The target was a rhodanese-like domain-containing protein from Deinococcus irradiatisoli: MRPEAATPPNTGPLDWGVLPDPNLLIVDLRAETLRGAEPLSALLPNPSRAVSLAEIEEGQHGLTPADGPLILICERGVRSTLAARFLRADGLEATAFPGGVPALKKT

The starting design was an 81-residue minibinder: QPLYHFTPAQVRRFLRQELRANGLNPDEYPELFRLVLSILIELAQAPMSPEDLADIIAEGVDLFRYLVRRRRERRRRRRRQ

Predicted structure:
Amino acid sequence: MRPEAATPPNTGPLDWGVLPDPNLLIVDLRAETLRGAEPLSALLPNPSRAVSLAEIEEGQHGLTPADGPLILICERGVRSTLAARFLRADGLEATAFPGGVPALKKT
Amino acid sequence: QPLYHFTPAQVRRFLRQELRANGLNPDEYPELFRLVLSILIELAQAPMSPEDLADIIAEGVDLFRYLVRRRRERRRRRRRQ
Repeated sequence: MRPEAATPPNTGPLDWGVLPDPNLLIVDLRAETLRGAEPLSALLPNPSRAVSLAEIEEGQHGLTPADGPLILICERGVRSTLAARFLRADGLEATAFPGGVPALKKT
Repeated sequence: QPLYHFTPAQVRRFLRQELRANGLNPDEYPELFRLVLSILIELAQAPMSPEDLADIIAEGVDLFRYLVRRRRERRRRRRRQ
């Protein structure tokens, strides 16, 4: 029986229940009202920056490889998954955090 | 709460049902439906509760609505030009 061929690690969404590396920049896609009501600084030690899905789609985001690998967060992971696809197409290392902000509170 | 691996067929059925319940027609923009569906299928590869699935389906409906609005805005701009 042949061994299963090695596949590269999945570079998609983070595993459920695993917090992101605290040194990585978090891109917060949530609207201002939600960001103000539950700021990420209360949930994670990471630096964060607010950027919308629309800004990312239009290329009006100001993110560069110098910002390092990016973790994208939204309410449930749906918009951040699409945003990560856009940022990767722009040549950036970007991963969506699965489950969004509620998943941070479960860990 | 038990966690499940929801299949792509289950995700597709739930997304279509919820879109129609919200007055949206997935068949009008089949490429946008497929895009949103692919995102939800990717997220559903991780095990989740039925409540978690319902939440990502609801966000999928919101994303579909947003993408349709964006598509219609681009068509209006091109007709003016």

The site centred on the target's C74–G77 loop and the following helix, which carries V78, R79, T81, L82 and R85. Target L53, A54, E57, E58, P98 and K106 lay around it. Every structure and binding outcome here was predicted by a model, and none was measured.

At the start, the binder's second helix laid L35, I39, L40 and L43 over the patch formed by target V78, T81 and L82, while its S38 and E42 reached target R85. On the binder's third helix, I56 and L63 joined that patch, D55 and E59 met target R76, Y66 touched target L53, and R70 paired with target E57 and E58. Each design was built on and compared with the best one so far, called the reference.

## Design 1

Here S38→W + I39→S + A46→M + E59→N was examined, and predicted binding was diminished. Binder I39 had touched target V78, T81 and L82, whereas the small, polar serine reached only T81. W38 traded a hydrogen bond to target R85 for packing, M46 found target W16, and N59 stayed against target R76 and V78. The binder shifted, and thinner coverage of the hydrophobic patch was a plausible cost.

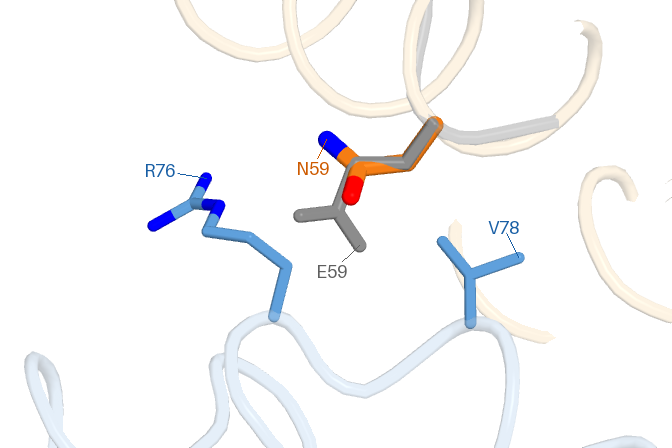
E59→N near target R76 and V78, with the old binder laid onto the new pose, the old side chain gray, the new one orange and target residues blue. The close-ups each come from a single predicted structure, whose polar contacts are dashed; the text goes by what most predictions agree on, which may be fewer bonds.

## Design 2

In silico, the affinity of F14→T + D55→E + I56→T + R72→E improved over the reference. The longer E55 kept the salt bridge to target R76, while T56 only grazed R76 and V78, giving up isoleucine's packing on V78. Binder positions 14 and 72 lay outside the interface, and binder R70 settled against target E58. These modest changes did not clearly explain the gain. This design became the reference.

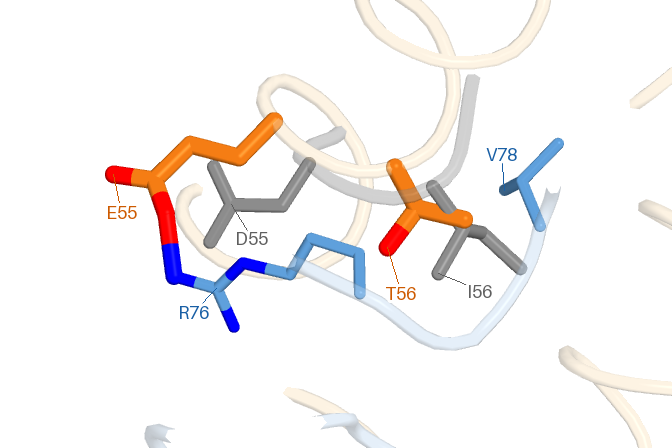
D55→E + I56→T beside target R76 and V78.

## Design 3

Swapped into the reference, L3→V + L35→F + E59→D + R70→N sharply impaired predicted binding. Binder R70 had formed salt bridges with target E57 and E58, but neutral asparagine offered only a hydrogen bond to E57. F35 still met target L82, D59 still met target R76 and V78, and V3 stayed clear. Losing the positive charge opposite an acidic pair seemed the likeliest cause.

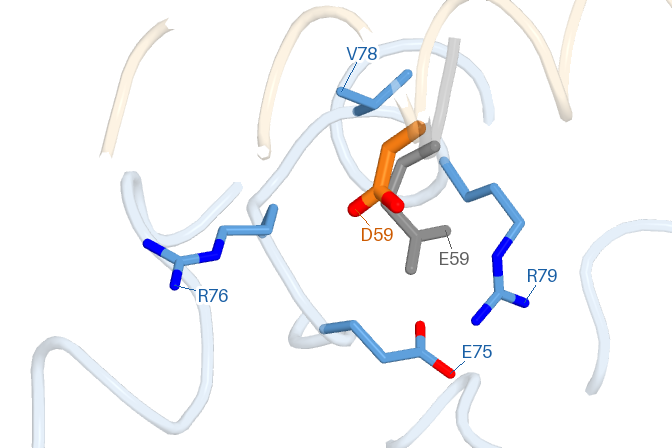
E59→D among target E75, R76, V78 and R79.

## Design 4

For Q17→R + D52→E, the prediction was an improvement. Binder D52, on the third helix, already bridged target R76 and K106. Glutamate kept those bridges and also lay against R76, perhaps thanks to its extra methylene. Binder E59 gained a hydrogen bond to the backbone of target R79. R17 made no lasting contact, though an indirect contribution remained possible. Both mutations passed into the new reference.

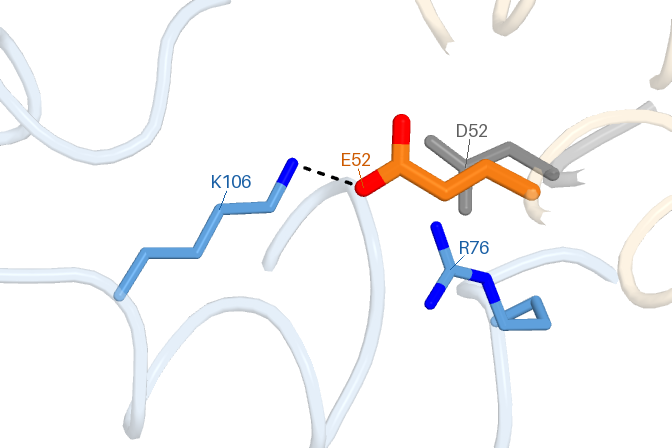
D52→E with target R76 and K106.

## Design 5

Against the target, L43→M + E55→I + R70→N + R74→E was a large computed regression. Binder L43 had nestled against target G77, V78 and P98, and methionine missed P98. I55 could not keep the salt bridge to target R76. On the third helix, N70 and E74 gave up the arginines' bridges to the target's E57/E58 pair, and the binder moved. Packing and charge pairing had suffered together.

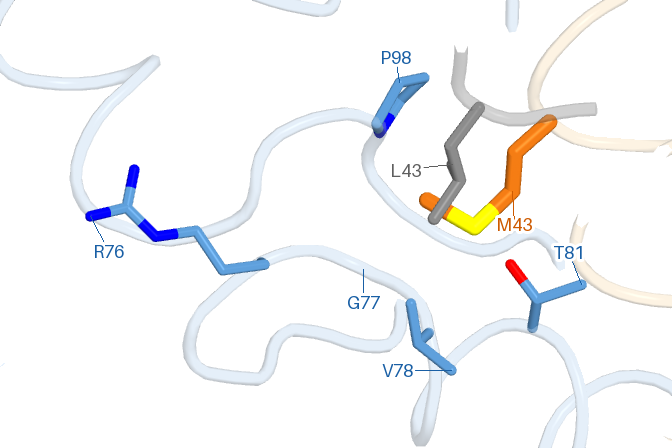
L43→M near target G77, V78, T81 and P98.

## Design 6

With E42→R + E59→K + L63→S + Y66→S, predicted binding was greatly diminished. The model could not place the binder reliably, so only the old contacts offered clues. Binder E42 had paired with target R85, and E59 with target R79, so both reversals risked repulsion. The serines removed the bulk that binder L63 had set against target V78 and L82, and Y66 against target L53 and A54.

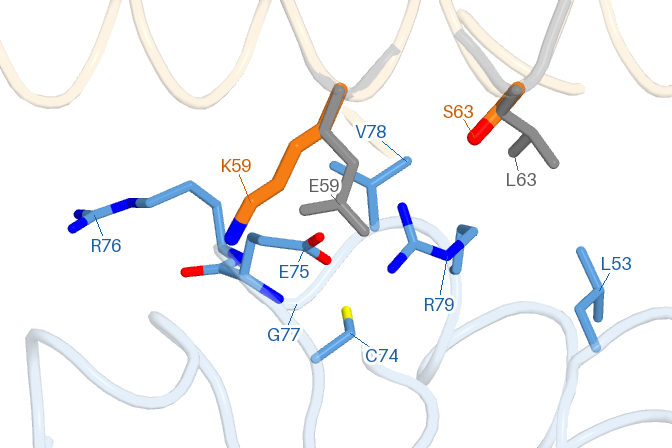
E59→K + L63→S laid onto the earlier design's pose, near target L53, R76, V78 and R79.

## Design 7

The modelled affinity of I39→A + E42→K + E52→H + Y66→F declined steeply. A39 lost target V78 and L82, retaining only T81. K42 gave up the bridge to target R85 and sat near the like charge of target R88. H52 left target R76 and K106 for W16, and F66 lacked the hydroxyl that had bonded to target E57. Any of these losses could have contributed.

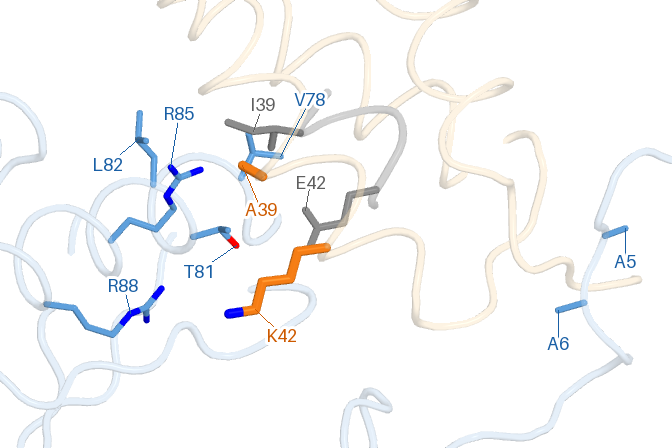
I39→A + E42→K near target V78, T81, L82, R85 and R88.

## Design 8

Introducing S38→L + I39→V + L40→A + Y66→F severely impaired predicted binding. V39 kept isoleucine's partners, and L38, like serine, only brushed target R85. However, A40 no longer reached target V78, and F66 kept its packing but not the hydrogen bond to target E57. Binder E59 also lost its bridge to target R79. Small trims of carbon and a hydroxyl had apparently added up.

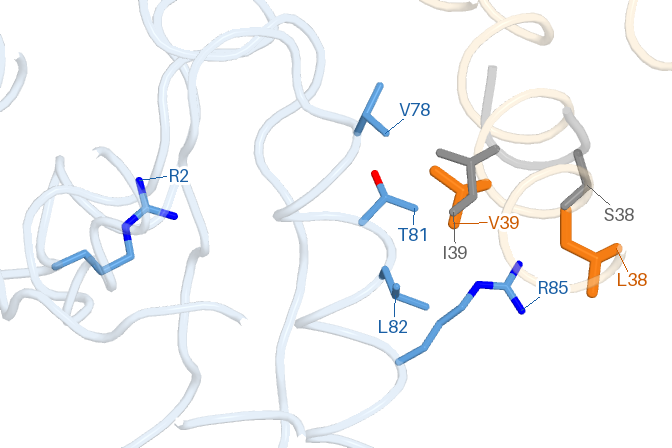
I39→V + S38→L near target V78, T81, L82 and R85.

## Design 9

For E42→A + L43→A + T56→D + R74→E, the prediction was a major setback. A43 lost all of leucine's contact with target G77, V78 and P98, while A42 and E74 dropped the bridges to target R85 and E57. D56 gained a bridge to target R76, but the binder shifted and its E59 lost its hydrogen bonds to the target backbone. The added charge pair evidently did not compensate.

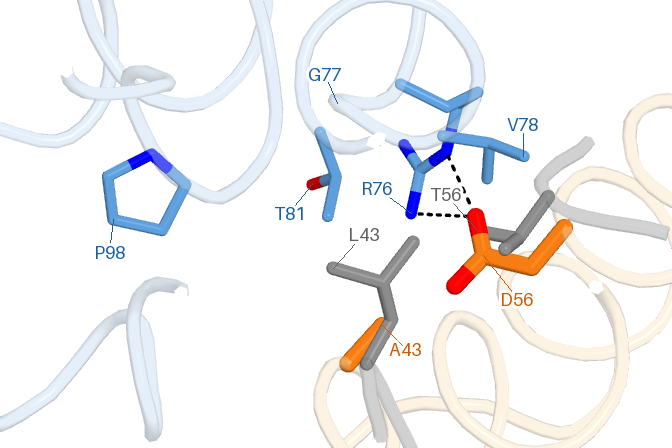
L43→A + T56→D near target R76, G77, V78 and P98.

## Design 10

In the model, I39→W + G60→W fell far behind the reference. No dependable arrangement of the complex emerged. Binder I39 had fitted against target V78, T81 and L82, and binder G60 had lain just within reach of V78. Tryptophans on both helices probably overfilled the space around that valine.

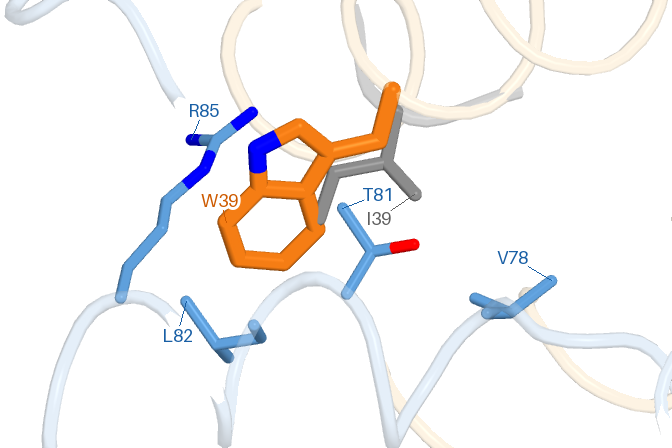
I39→W laid onto the earlier design's pose, with target V78, T81, L82 and R85.

## Design 11

Next came E42→M + E52→M, which left predicted binding essentially unaffected. M42 exchanged the bridge to target R85 for contact with T81. M52 lost the bridges to target R76 and K106 but still lay along R76. Those charges therefore seemed dispensable, at least when a long, flexible side chain supplied packing. The reference was retained.

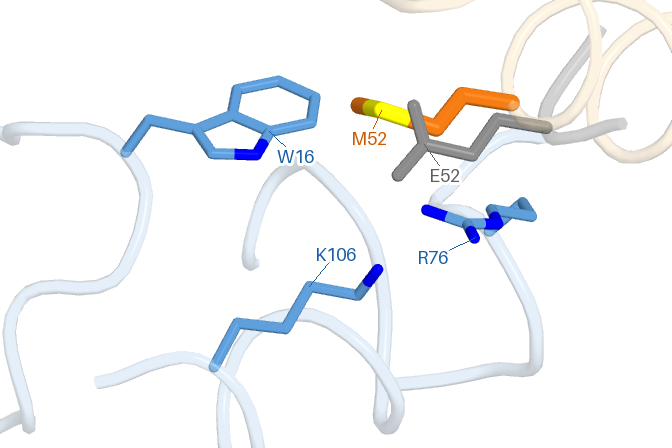
E52→M near target W16, R76 and K106.

## Design 12

In silico, the affinity of E52→L + E59→D + L67→F + R74→Q declined. Branched L52 hardly reached target R76. The shorter D59 lost glutamate's hydrogen bonds to the backbone of target R76 and R79, and its bridge to R79. Q74 let go of target E57. Although F67 gained packing against target L82, binder L40 and Y66 lost theirs, which suggested a looser fit overall.

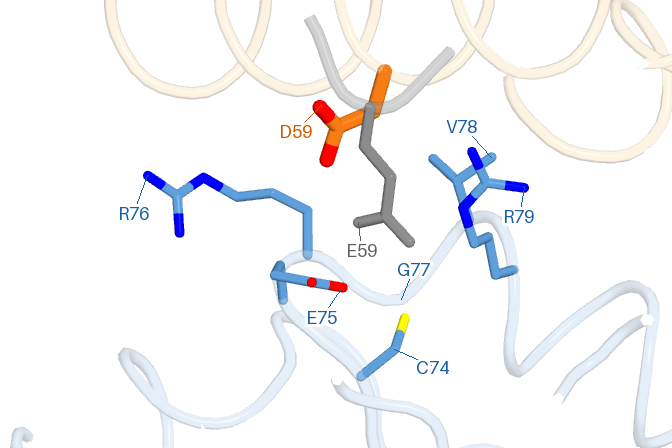
E59→D beside target E75, R76, V78 and R79.

## Design 13

Placed in the reference, L43→Y + A46→S greatly impaired predicted binding. Y43 gained hydrogen bonds to target T81 and the G77 backbone and touched target P13, but lost V78. S46, in a binder loop, merely skimmed P13. The new polar bonds may have been poor payment for leucine's hydrophobic fit against V78.

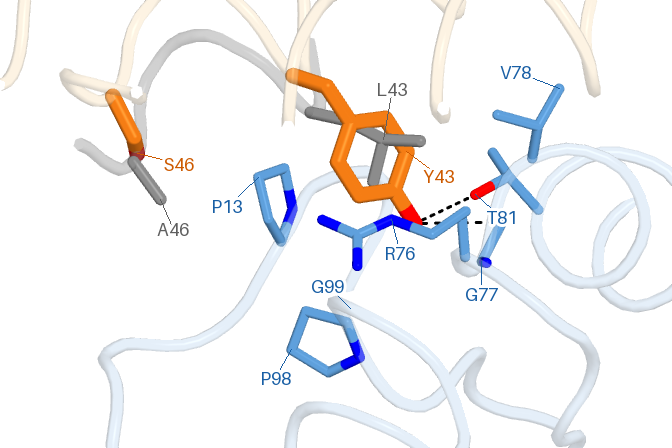
L43→Y + A46→S near target P13, G77, V78, T81 and P98.

## Design 14

The computed outcome for L35→S + I39→Q + E52→R + R74→L was a severe setback. The binder's placement was too uncertain to show new contacts. Judging from the old ones, Q39 brought a polar amide to the patch at target V78 and L82, and S35 shrank a residue at its edge. R52 would have faced the positive charges of target R76 and K106, and L74 could not bridge to target E57.

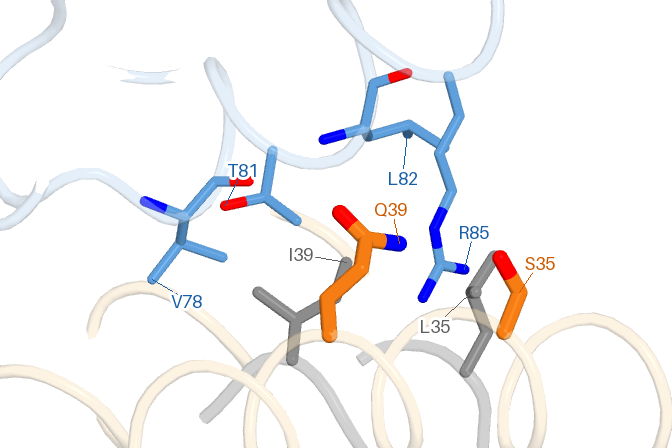
I39→Q + L35→S with target V78, T81, L82 and R85.

## Design 15

Against the target, E55→D + E59→L + L67→Y + R74→Y was predicted to match the reference. D55 kept the bridge to target R76. L59 lost glutamate's polar bonds but lay against target R76 and V78, and escaped the like charge of target E75. Y74 left target E57, while Y67 hydrogen-bonded to it and rested on L82. The binder shifted and its L40 and Y66 lost packing, so gains and losses may have cancelled. The reference stood.

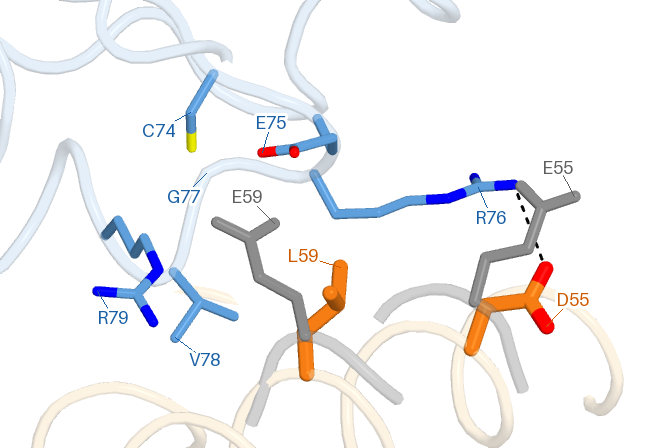
E59→L + E55→D near target E75, R76, V78 and R79.

## Design 16

Here L43→F + L63→I was examined, and predicted binding was strongly diminished. F43 kept target G77 and V78 but lost P98, and I63 kept V78 but exchanged L82 for R79. The binder moved, breaking the bridge from its E52 to target K106. Both replacements were hydrophobic, so side-chain shape appeared to matter too.

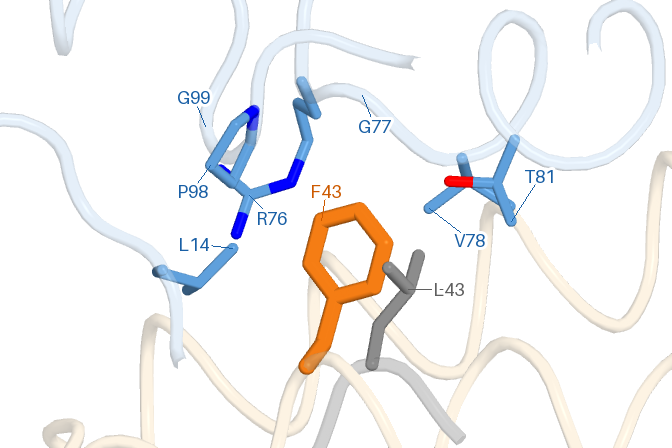
L43→F near target G77, V78, T81 and P98.

## Design 17

The modelled affinity of L35→A + L43→F + L63→I + Y66→R dropped far below the reference. No trustworthy complex was obtained. The design repeated the previous pair of mutations, shortened binder L35 near target L82, and removed the ring that had rested on target L53 and A54. Arginine might have suited nearby target E57, but there was no sign of a rescue.

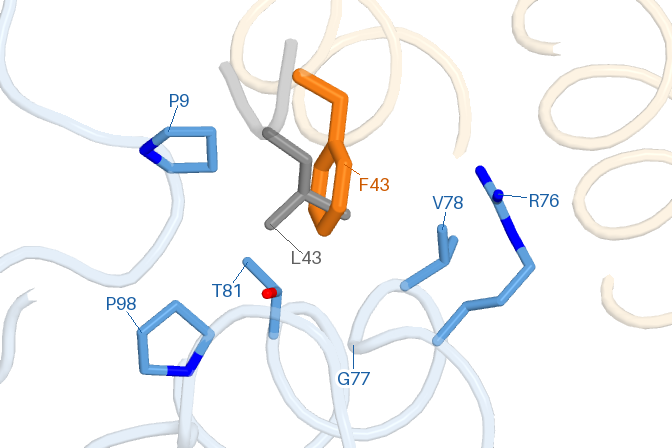
L43→F with target G77, V78, T81 and P98.

## Design 18

Swapped into the reference, E52→P + E55→L + T56→V + E59→N impaired predicted binding. P52 lost contact altogether, L55 only grazed target R76, and N59 lacked glutamate's bonds to target R76 and R79. V56 stayed marginal, like threonine. The binder shifted, and its Y66 lost the hydrogen bond to target E57. Stripping the whole acidic cluster from this basic region probably cost more than removing part of it.

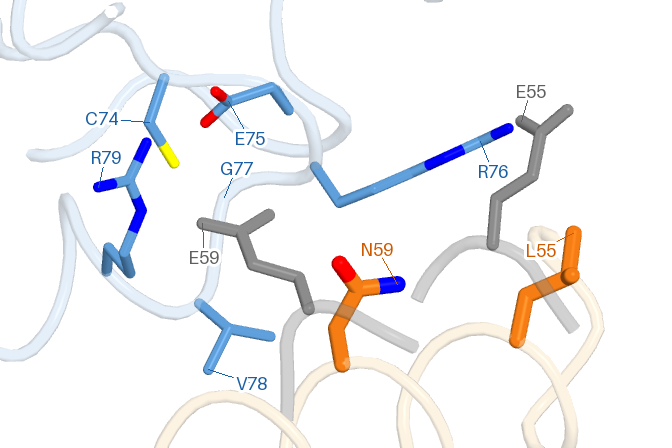
E59→N + E55→L near target E75, R76, V78 and R79.

## Design 19

For R13→A + E18→Q + R20→I + E42→G, the prediction was an improvement. The mutations on the binder's first helix made no lasting target contact before or after. G42 abandoned the bridge to target R85 and put nothing in its place. The contacts did not explain the gain, but as in design 11, that bridge appeared unnecessary. This design became the reference.

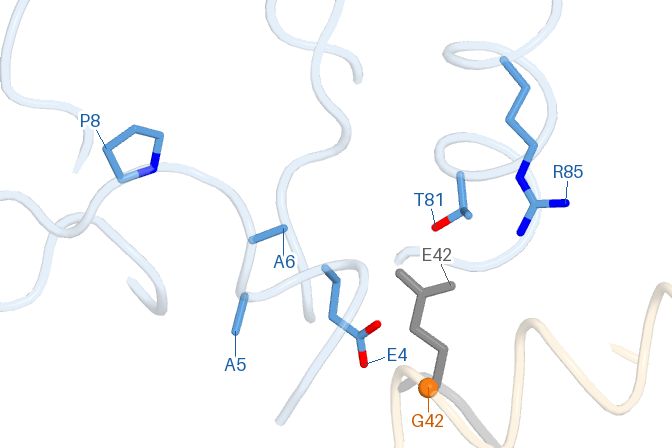
E42→G near target T81 and R85.

## What the target favored

Design 19 was the best overall and was predicted to bind far better than the start, with a confidently modelled interface. It combined the mutations of designs 2, 4 and 19: QPLYHFTPAQVRATLRRQLIANGLNPDEYPELFRLVLSILIGLAQAPMSPEELAETIAEGVDLFRYLVRRREERRRRRRRQ

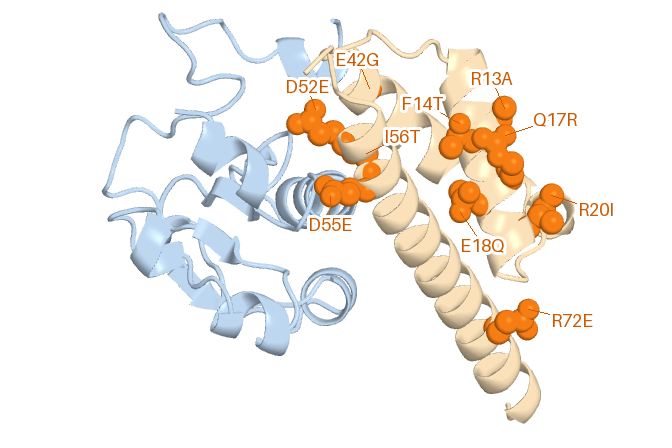
The final complex, with the target pale blue, the binder pale orange and side chains that differ from the start as orange spheres.

The predictions favored medium-sized aliphatic side chains around target V78: binder I39, L40, L43 and L63, which also covered target G77, T81, L82 and P98. Every design that altered one of these fared worse, although no mutation was tested alone.

On either side, they favored complementary charge. Binder E52, E55 and E59 faced target R76, R79 and K106, and designs with methionine at 52 or leucine at 59 held level, possibly through packing. Opposite target E57 and E58, they favored binder R70, together with Y66, whose ring covered target L53 and A54 while its hydroxyl bonded to E57. The bridges from binder positions 42 and 74 appeared optional.

The changes to avoid, by these predictions, were shrinking the hydrophobic core, making it polar or crowding it with aromatic rings, placing positive residues opposite the target's arginines, and removing the entire acidic cluster, R70 or the Y66 hydroxyl.